User: How can a nanobody grip a surface that mixes nonpolar side chains with hydroxyls, charges and exposed backbone? The target is a fungal oxidized purine nucleoside triphosphate hydrolase from Kickxellaceae.

Target sequence: MAPLYTIIFPFEGDKDVSRVLLGLKKRGMGDGLWNGFGGKVEAGETIAACAHRELEEECGLQASRLEYVGVLYIASSSGIEYTIFVYTARGLTGELCESDEMRPQWFGVDELPYELTHTEAKLWWPTMLSGATFTARFVFDSDDLVEHCIEHASQSQLEQLQLKIVEDHNSRQTIS

Starting nanobody: EVQLVESGGGLVQAGGSLRLSCVASGITSPMIIVAWYRQPPGNERDWVATIVKGFTSYADSVKGRFTVSRDNAKNTLYLQMNSLEPEDTATYYCWDNTRKIWGQGTLVTVSS

Modelled complex:
Amino acid sequence: MAPLYTIIFPFEGDKDVSRVLLGLKKRGMGDGLWNGFGGKVEAGETIAACAHRELEEECGLQASRLEYVGVLYIASSSGIEYTIFVYTARGLTGELCESDEMRPQWFGVDELPYELTHTEAKLWWPTMLSGATFTARFVFDSDDLVEHCIEHASQSQLEQLQLKIVEDHNSRQTIS
Amino acid sequence: EVQLVESGGGLVQAGGSLRLSCVASGITSPMIIVAWYRQPPGNERDWVATIVKGFTSYADSVKGRFTVSRDNAKNTLYLQMNSLEPEDTATYYCWDNTRKIWGQGTLVTVSS
Repeated sequence: MAPLYTIIFPFEGDKDVSRVLLGLKKRGMGDGLWNGFGGKVEAGETIAACAHRELEEECGLQASRLEYVGVLYIASSSGIEYTIFVYTARGLTGELCESDEMRPQWFGVDELPYELTHTEAKLWWPTMLSGATFTARFVFDSDDLVEHCIEHASQSQLEQLQLKIVEDHNSRQTIS
Repeated sequence: EVQLVESGGGLVQAGGSLRLSCVASGITSPMIIVAWYRQPPGNERDWVATIVKGFTSYADSVKGRFTVSRDNAKNTLYLQMNSLEPEDTATYYCWDNTRKIWGQGTLVTVSS
């Protein structure tokens, strides 16, 4: 059963996409790498609620506008290992703060630290930055990315896909 | 006023190539996040490719066949389209995500 995750990319201002907030992972998986904010979806929690919760926990911010823009499948030869729902965030409030897990920093979107990100970031972050809605699949053999696929998806297609993924995930959790 | 104008569309046989251009006029700062979209007949506008500085991403349907690039001195975005297929038939639009503006579109028709 593939676990479900969220990842959130906050942007400065309501419509401006010139700067994005990233967090430097301070420990655990991805230590020393920059990423968006996020984590595992908990039982009984909606995907959007998870995104709001993780943003606040990891950098102290709330967002009045949280937009669901994509789905990532991280896979191996055995199939999907985990699924990540991608959000962008605007209308930020709260006090930006460093947490035990993340040190937040604003970056210009043309100055992103790709050499200190997960391998696939440089392949899909440009898509997200251009405001596209999409699905993506990244297939790894151990730590090596061997295949990737990014596809346009309409917002309605993304909404239907999230519903199916959540329903399938919940059904497998409750069969006993 | 800022305007994006696409050009280079036309009729081409399958297997052929075209190069689209998108020229930005009236801008006082460079384009930062720029993308190509396409709208096939009777369908929604679909994302095709994005360029941010030197980093590019491509929809799987065009990966390996299309190349997005830019010439900052001319404020121009390009889409080189190779190995064209009838399924590539669409109106192609350039999109400046920073300014939230679309070009007028240029029609590409790929015949069998």

Expert: It has to cover the nonpolar patches while supplying partners for the polar groups it buries. Here the site spans a helical stretch from target K122 to S130, a strand from H148 to H152, and loops bearing V17 and D110. Every structure and effect described here is a prediction, with no binding measurements behind it. Numbering runs sequentially along each chain, without an antibody scheme, and each trial modifies the incumbent, the best design so far.

User: What does N97K do in the binder's CDR3?

Expert: Predicted affinity decreases sharply. Binder N97 hydrogen-bonds to the backbone of target L129 and rests against S130. With lysine, no reliable binding pose emerges, so losing that bond is only a possible cause.

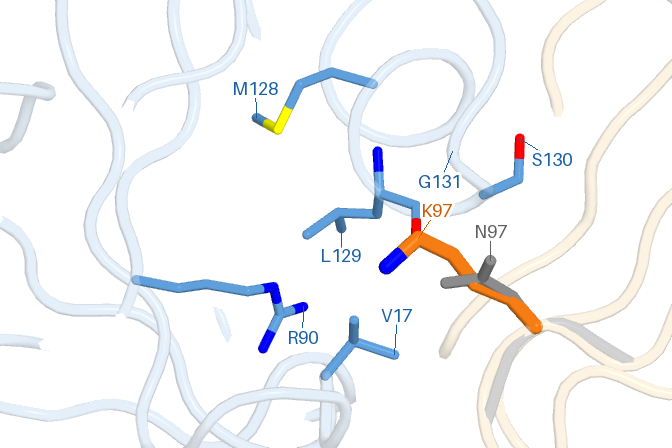
N97K overlaid on the incumbent's pose near target L129 and S130, with the old side chain gray, the new one orange and target residues blue. In every panel, a dashed line is a polar contact in that particular model; a bond that most other predictions lack is treated as absent in the text.

User: And V52G, in CDR2?

Expert: It brings a large decrease in predicted affinity. The valine lies against target P126 and L129. Glycine leaves the placement uncertain, plausibly because it removes that nonpolar cover and loosens the loop.

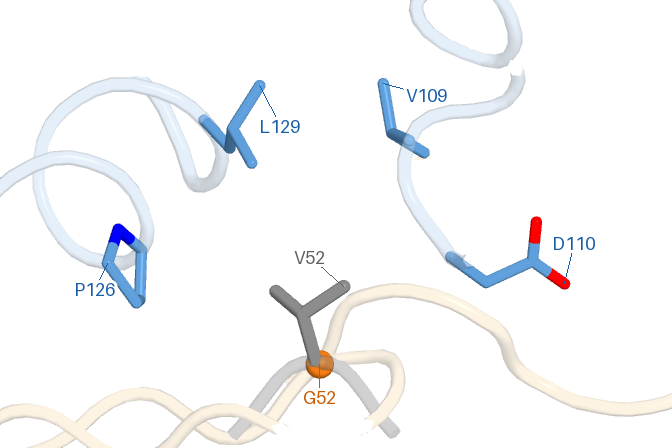
V52G overlaid on the incumbent's pose near target P126 and L129.

User: What about I33T/A59R?

Expert: Predicted affinity decreases steeply, and the complex is poorly defined. I33 in CDR1 nestles among target V17, V109, L129 and S130, while A59 in CDR2 only grazes I150. Threonine may be too small and polar for that patch, but the bulky arginine could also be responsible.

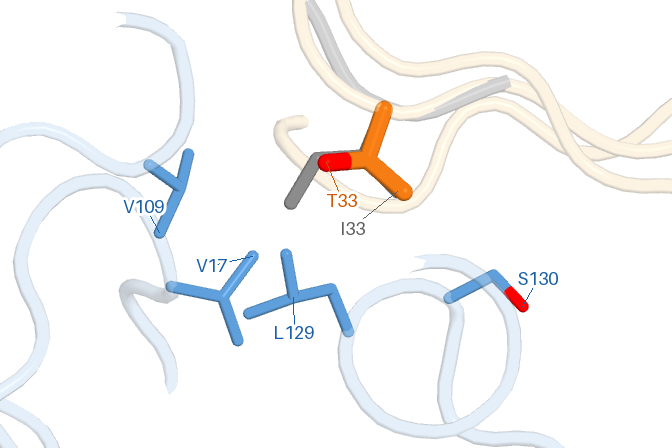
I33T overlaid on the incumbent's pose near target V17, V109 and L129.

User: How does T56D fare?

Expert: There is a large decrease in predicted affinity. Both threonine and aspartate at this CDR2 position just brush target K122, with no salt bridge appearing. The contacts do not explain the loss.

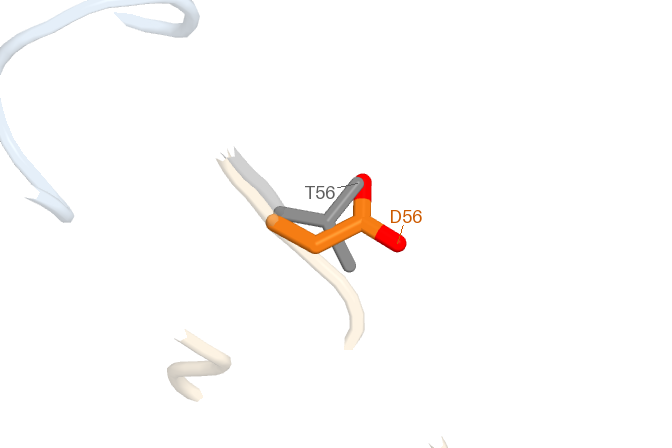
T56D, with no target residue close enough to be drawn.

User: What happens with T50V/T98S?

Expert: Predicted affinity decreases greatly. In CDR2, V50 keeps threonine's contact with target P126 and S130 but cannot hydrogen-bond to S130. In CDR3, S98 remains peripheral, near target D16 and V17. Other hydrogen bonds rearrange, including binder S57 switching from the backbone of target T127 to that of L123. The missing hydroxyl at 50 is a plausible cause, though it is not isolated.

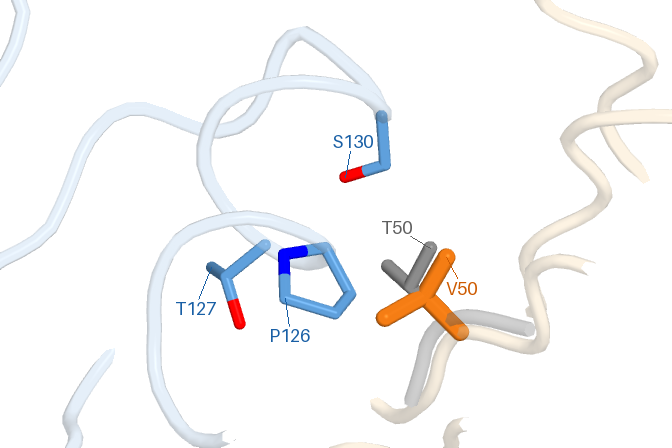
T50V beside target P126, T127 and S130.

User: And F55V/N97R?

Expert: Predicted affinity increases, making this the incumbent. V55 in CDR2 retains phenylalanine's contacts with target Y114 and K122 and adds P126, which binder S57 now also touches. R97 gives up the bond to target L129 but lies along V17, S130 and G131, despite the like charge of target R90 nearby. Broader packing may explain the gain, with either substitution contributing.

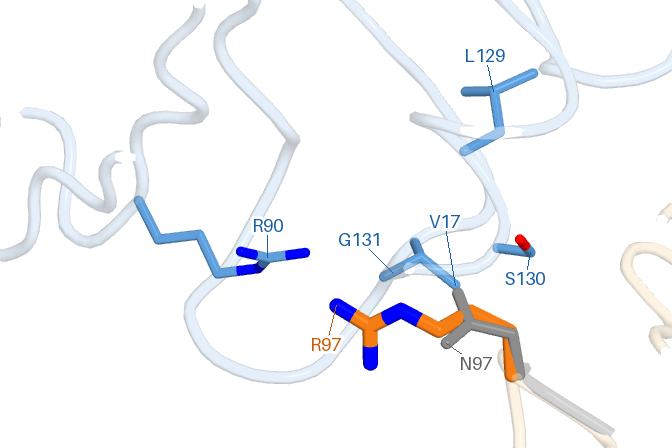
N97R among target V17, R90, S130 and G131.

User: What does I32V/S57F do to that design?

Expert: It decreases predicted affinity sharply, leaving no dependable pose. I32 in CDR1 leans on target D110, and S57 in CDR2 hydrogen-bonds to T127, including its backbone. Phenylalanine cannot replace the hydroxyl and may crowd the helix, while valine shortens the reach toward D110.

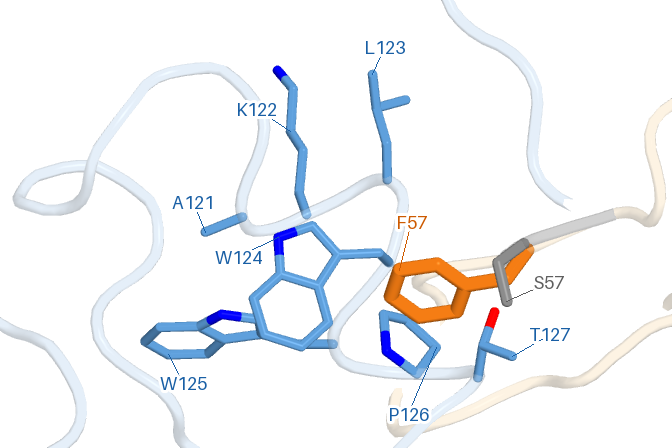
S57F overlaid on the incumbent's pose near target L123, P126 and T127.

User: How about I33R/K100N?

Expert: A large decrease in predicted affinity follows, again without a settled pose. Arginine brings charge to the largely nonpolar patch that I33 covers, which seems the likelier problem. Asparagine removes a CDR3 charge near target R65, but its own effect is hidden.

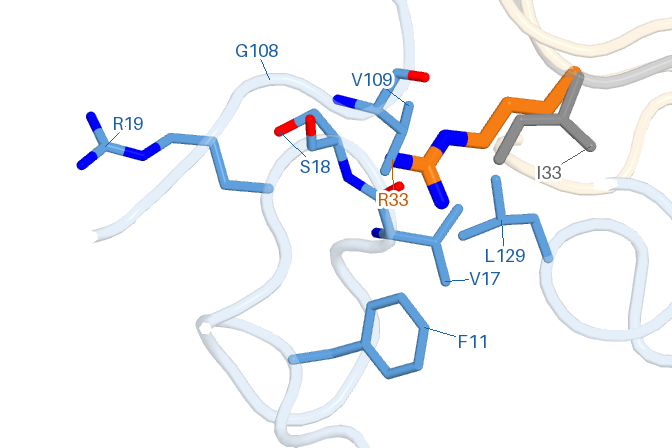
I33R overlaid on the incumbent's pose near target V17, V109 and L129.

User: And T50V/K53Y?

Expert: Predicted affinity decreases heavily, and the binder's position becomes uncertain. The hydroxyl that bonds to target S130 is gone again. Tyrosine also replaces a CDR2 lysine resting on target D110, where positive charge may be useful. Either change could matter.

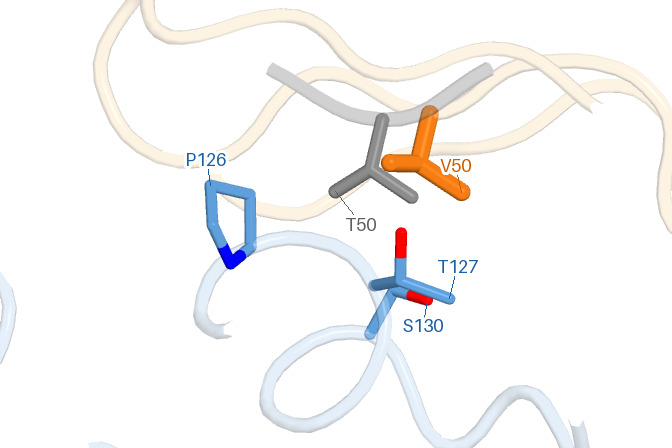
T50V beside target P126, T127 and S130.

User: What about V55L?

Expert: Predicted affinity is essentially unchanged, so V55 stays. Leucine meets the same target Y114, K122 and P126, although binder S57 loses touch with P126. The position appears to tolerate a somewhat larger aliphatic group.

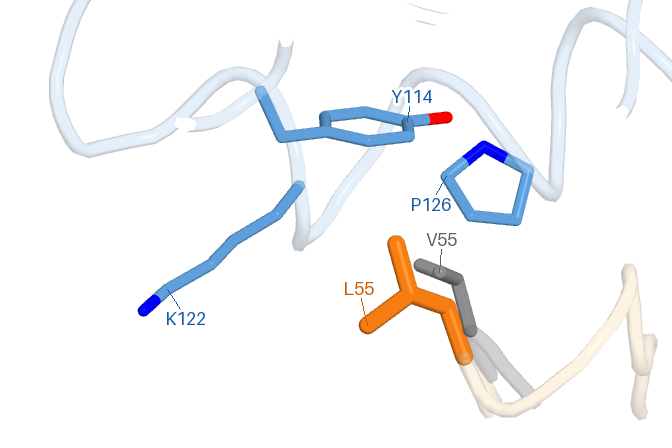
V55L beside target Y114, K122 and P126.

User: What does K100Q do?

Expert: It increases predicted affinity and is carried forward. The lysine sits near target R65, and in the starting design near R90. Neutral glutamine only skims target K15, so relief of charge repulsion is a more likely reason than new packing.

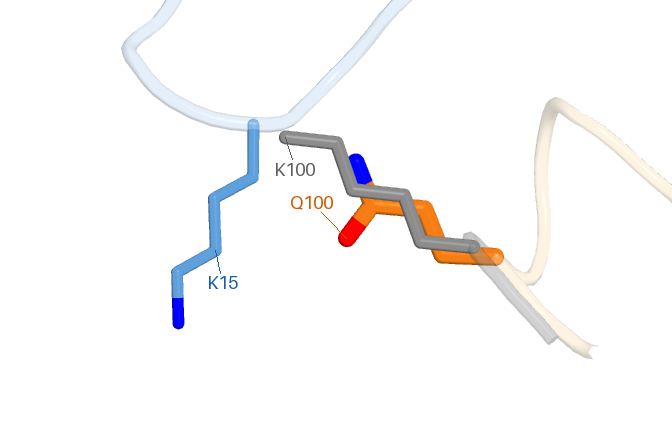
K100Q near target K15.

User: And I32T?

Expert: Predicted affinity decreases markedly. Isoleucine sits firmly against target D110, whereas threonine makes only glancing contact with V109 and D110. Even beside an acidic residue, nonpolar bulk seems more useful than a hydroxyl.

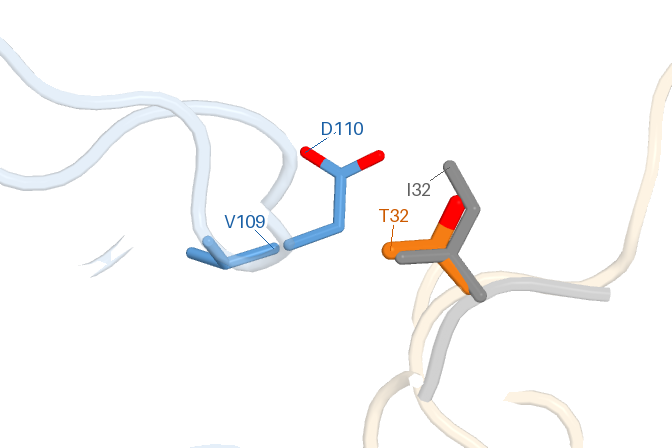
I32T near target V109 and D110.

User: How does R97G turn out?

Expert: The decrease in predicted affinity is large, and no trustworthy pose remains. Glycine removes the side chain spanning target V17, S130 and G131, and may also make CDR3 too flexible.

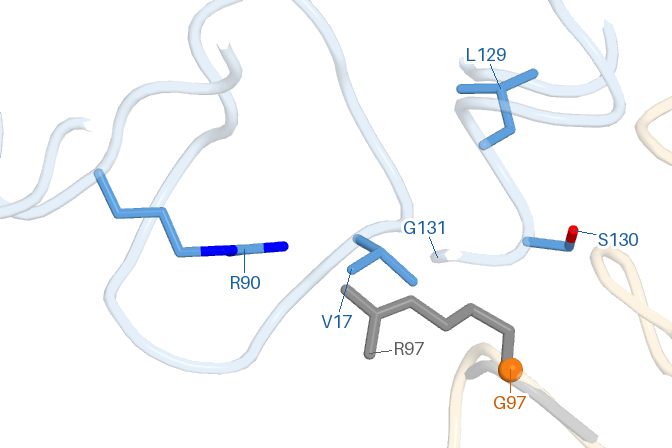
R97G overlaid on the incumbent's pose near target V17, S130 and G131.

User: What about T56L/S57V?

Expert: Predicted affinity decreases. L56 loses threonine's light contact with the helix. V57 touches target L123, P126 and I150 but forfeits the hydrogen bonds to T127. Binder D60 and S61 gain bonds to target E151, while binder I33 slips off V17 and V55 off K122. This suggests a shift toward the strand that does not repay the losses.

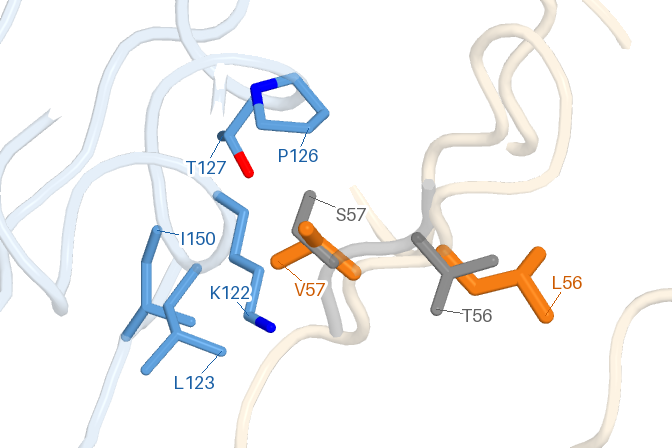
T56L/S57V near target L123, P126, T127 and I150.

User: And V34M/T98N?

Expert: Predicted affinity increases, and the pair joins the incumbent. N98 settles against target V17, which threonine only grazes. Neither valine nor methionine at CDR1 position 34 holds a steady target contact. The closer fit at V17 is the visible gain, but methionine could help indirectly.

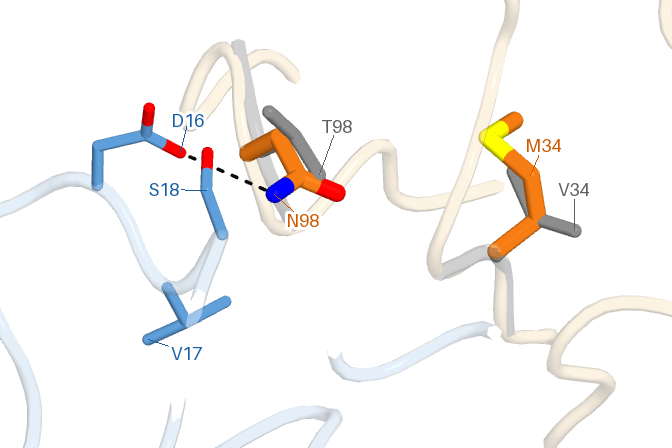
V34M/T98N, with target D16, V17 and S18.

User: What happens with T50S/Q100N?

Expert: Predicted affinity decreases sharply, with no well-defined pose. Serine keeps the hydroxyl but lacks a methyl group that may help T50 fit against target P126 and S130. Asparagine shortens a side chain at the fringe, near target K15. Although both changes are conservative, neither can be cleared.

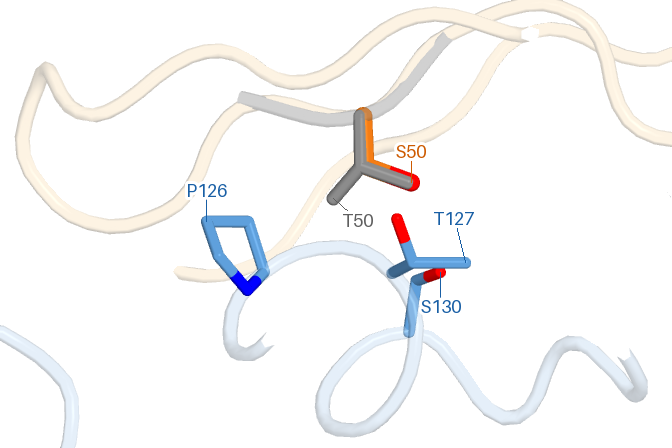
T50S overlaid on the incumbent's pose near target P126, T127 and S130.

User: And R97K?

Expert: This decreases predicted affinity. Lysine keeps target V17 and S130, and stays near R90, but loses G131. New contacts from binder V52 to target D110 and from binder N98 to the V17 backbone do not compensate. Since the charge is unchanged, arginine's reach and flat guanidinium group probably matter.

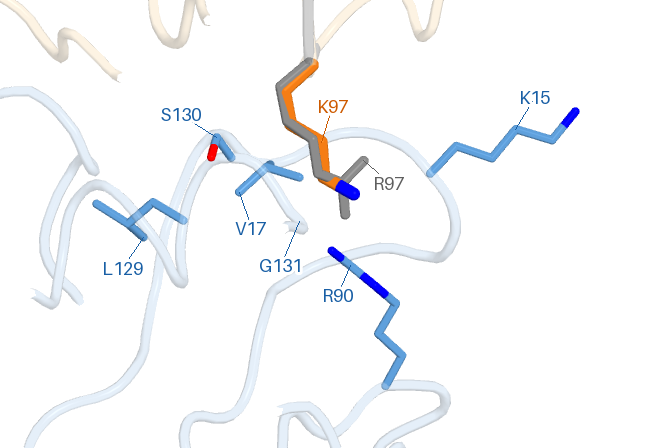
R97K among target V17, R90, S130 and G131.

User: What about V55I/R97T?

Expert: Predicted affinity decreases here too. I55 preserves the contacts with target Y114, K122 and P126. T97 escapes the like charge of target R90 and still touches V17 and S130, but misses G131. The lysine result points toward position 97, though isoleucine is not tested alone.

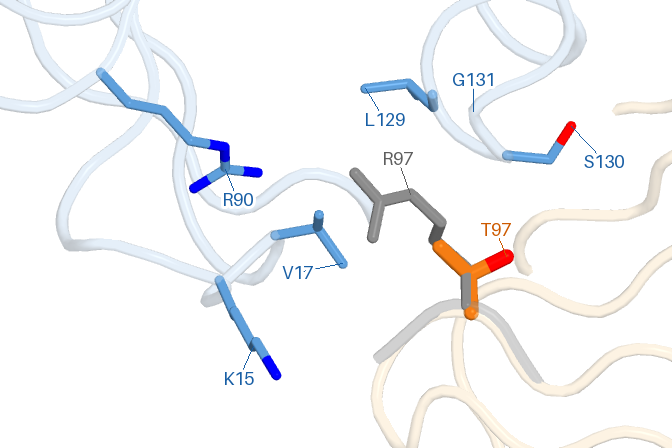
R97T among target V17, R90, S130 and G131.

User: Which design comes out best, and what does this target want?

Expert: The best carries V34M/F55V/N97R/T98N/K100Q. Its modelled interface is confident, and its predicted affinity is far above that of the start.

Final nanobody: EVQLVESGGGLVQAGGSLRLSCVASGITSPMIIMAWYRQPPGNERDWVATIVKGVTSYADSVKGRFTVSRDNAKNTLYLQMNSLEPEDTATYYCWDRNRQIWGQGTLVTVSS

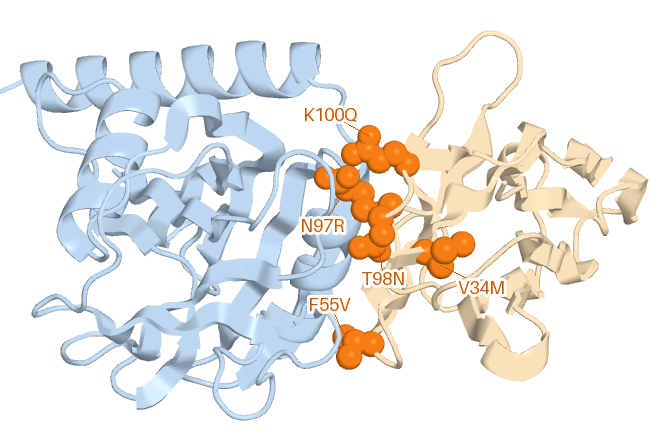
The final complex, with the target pale blue, the binder pale orange and side chains that differ from the start as orange spheres.

The predictions favor nonpolar cover of the helix and neighboring loops: binder I32 against target D110, I33 over V17, V109 and L129, V52 on P126, and valine or leucine at 55 by Y114. They also favor keeping the small hydroxyl residues T50 and S57, bonded to target S130 and T127, although both are only altered in pairs. In CDR3, the preference is for arginine at 97 reaching target G131, neutral glutamine at 100, and N98 against V17, the last supported only together with M34.

Binder W47, D60 and K63 hold the target strand, and W95 bonds to the S130 backbone, but none is varied. The changes to avoid, by these predictions, are glycine at 52 or 97, lysine at 97, threonine at 32 and aspartate at 56. Paired substitutions also caution against polar or charged residues at 33 and nonpolar ones at 50 or 57.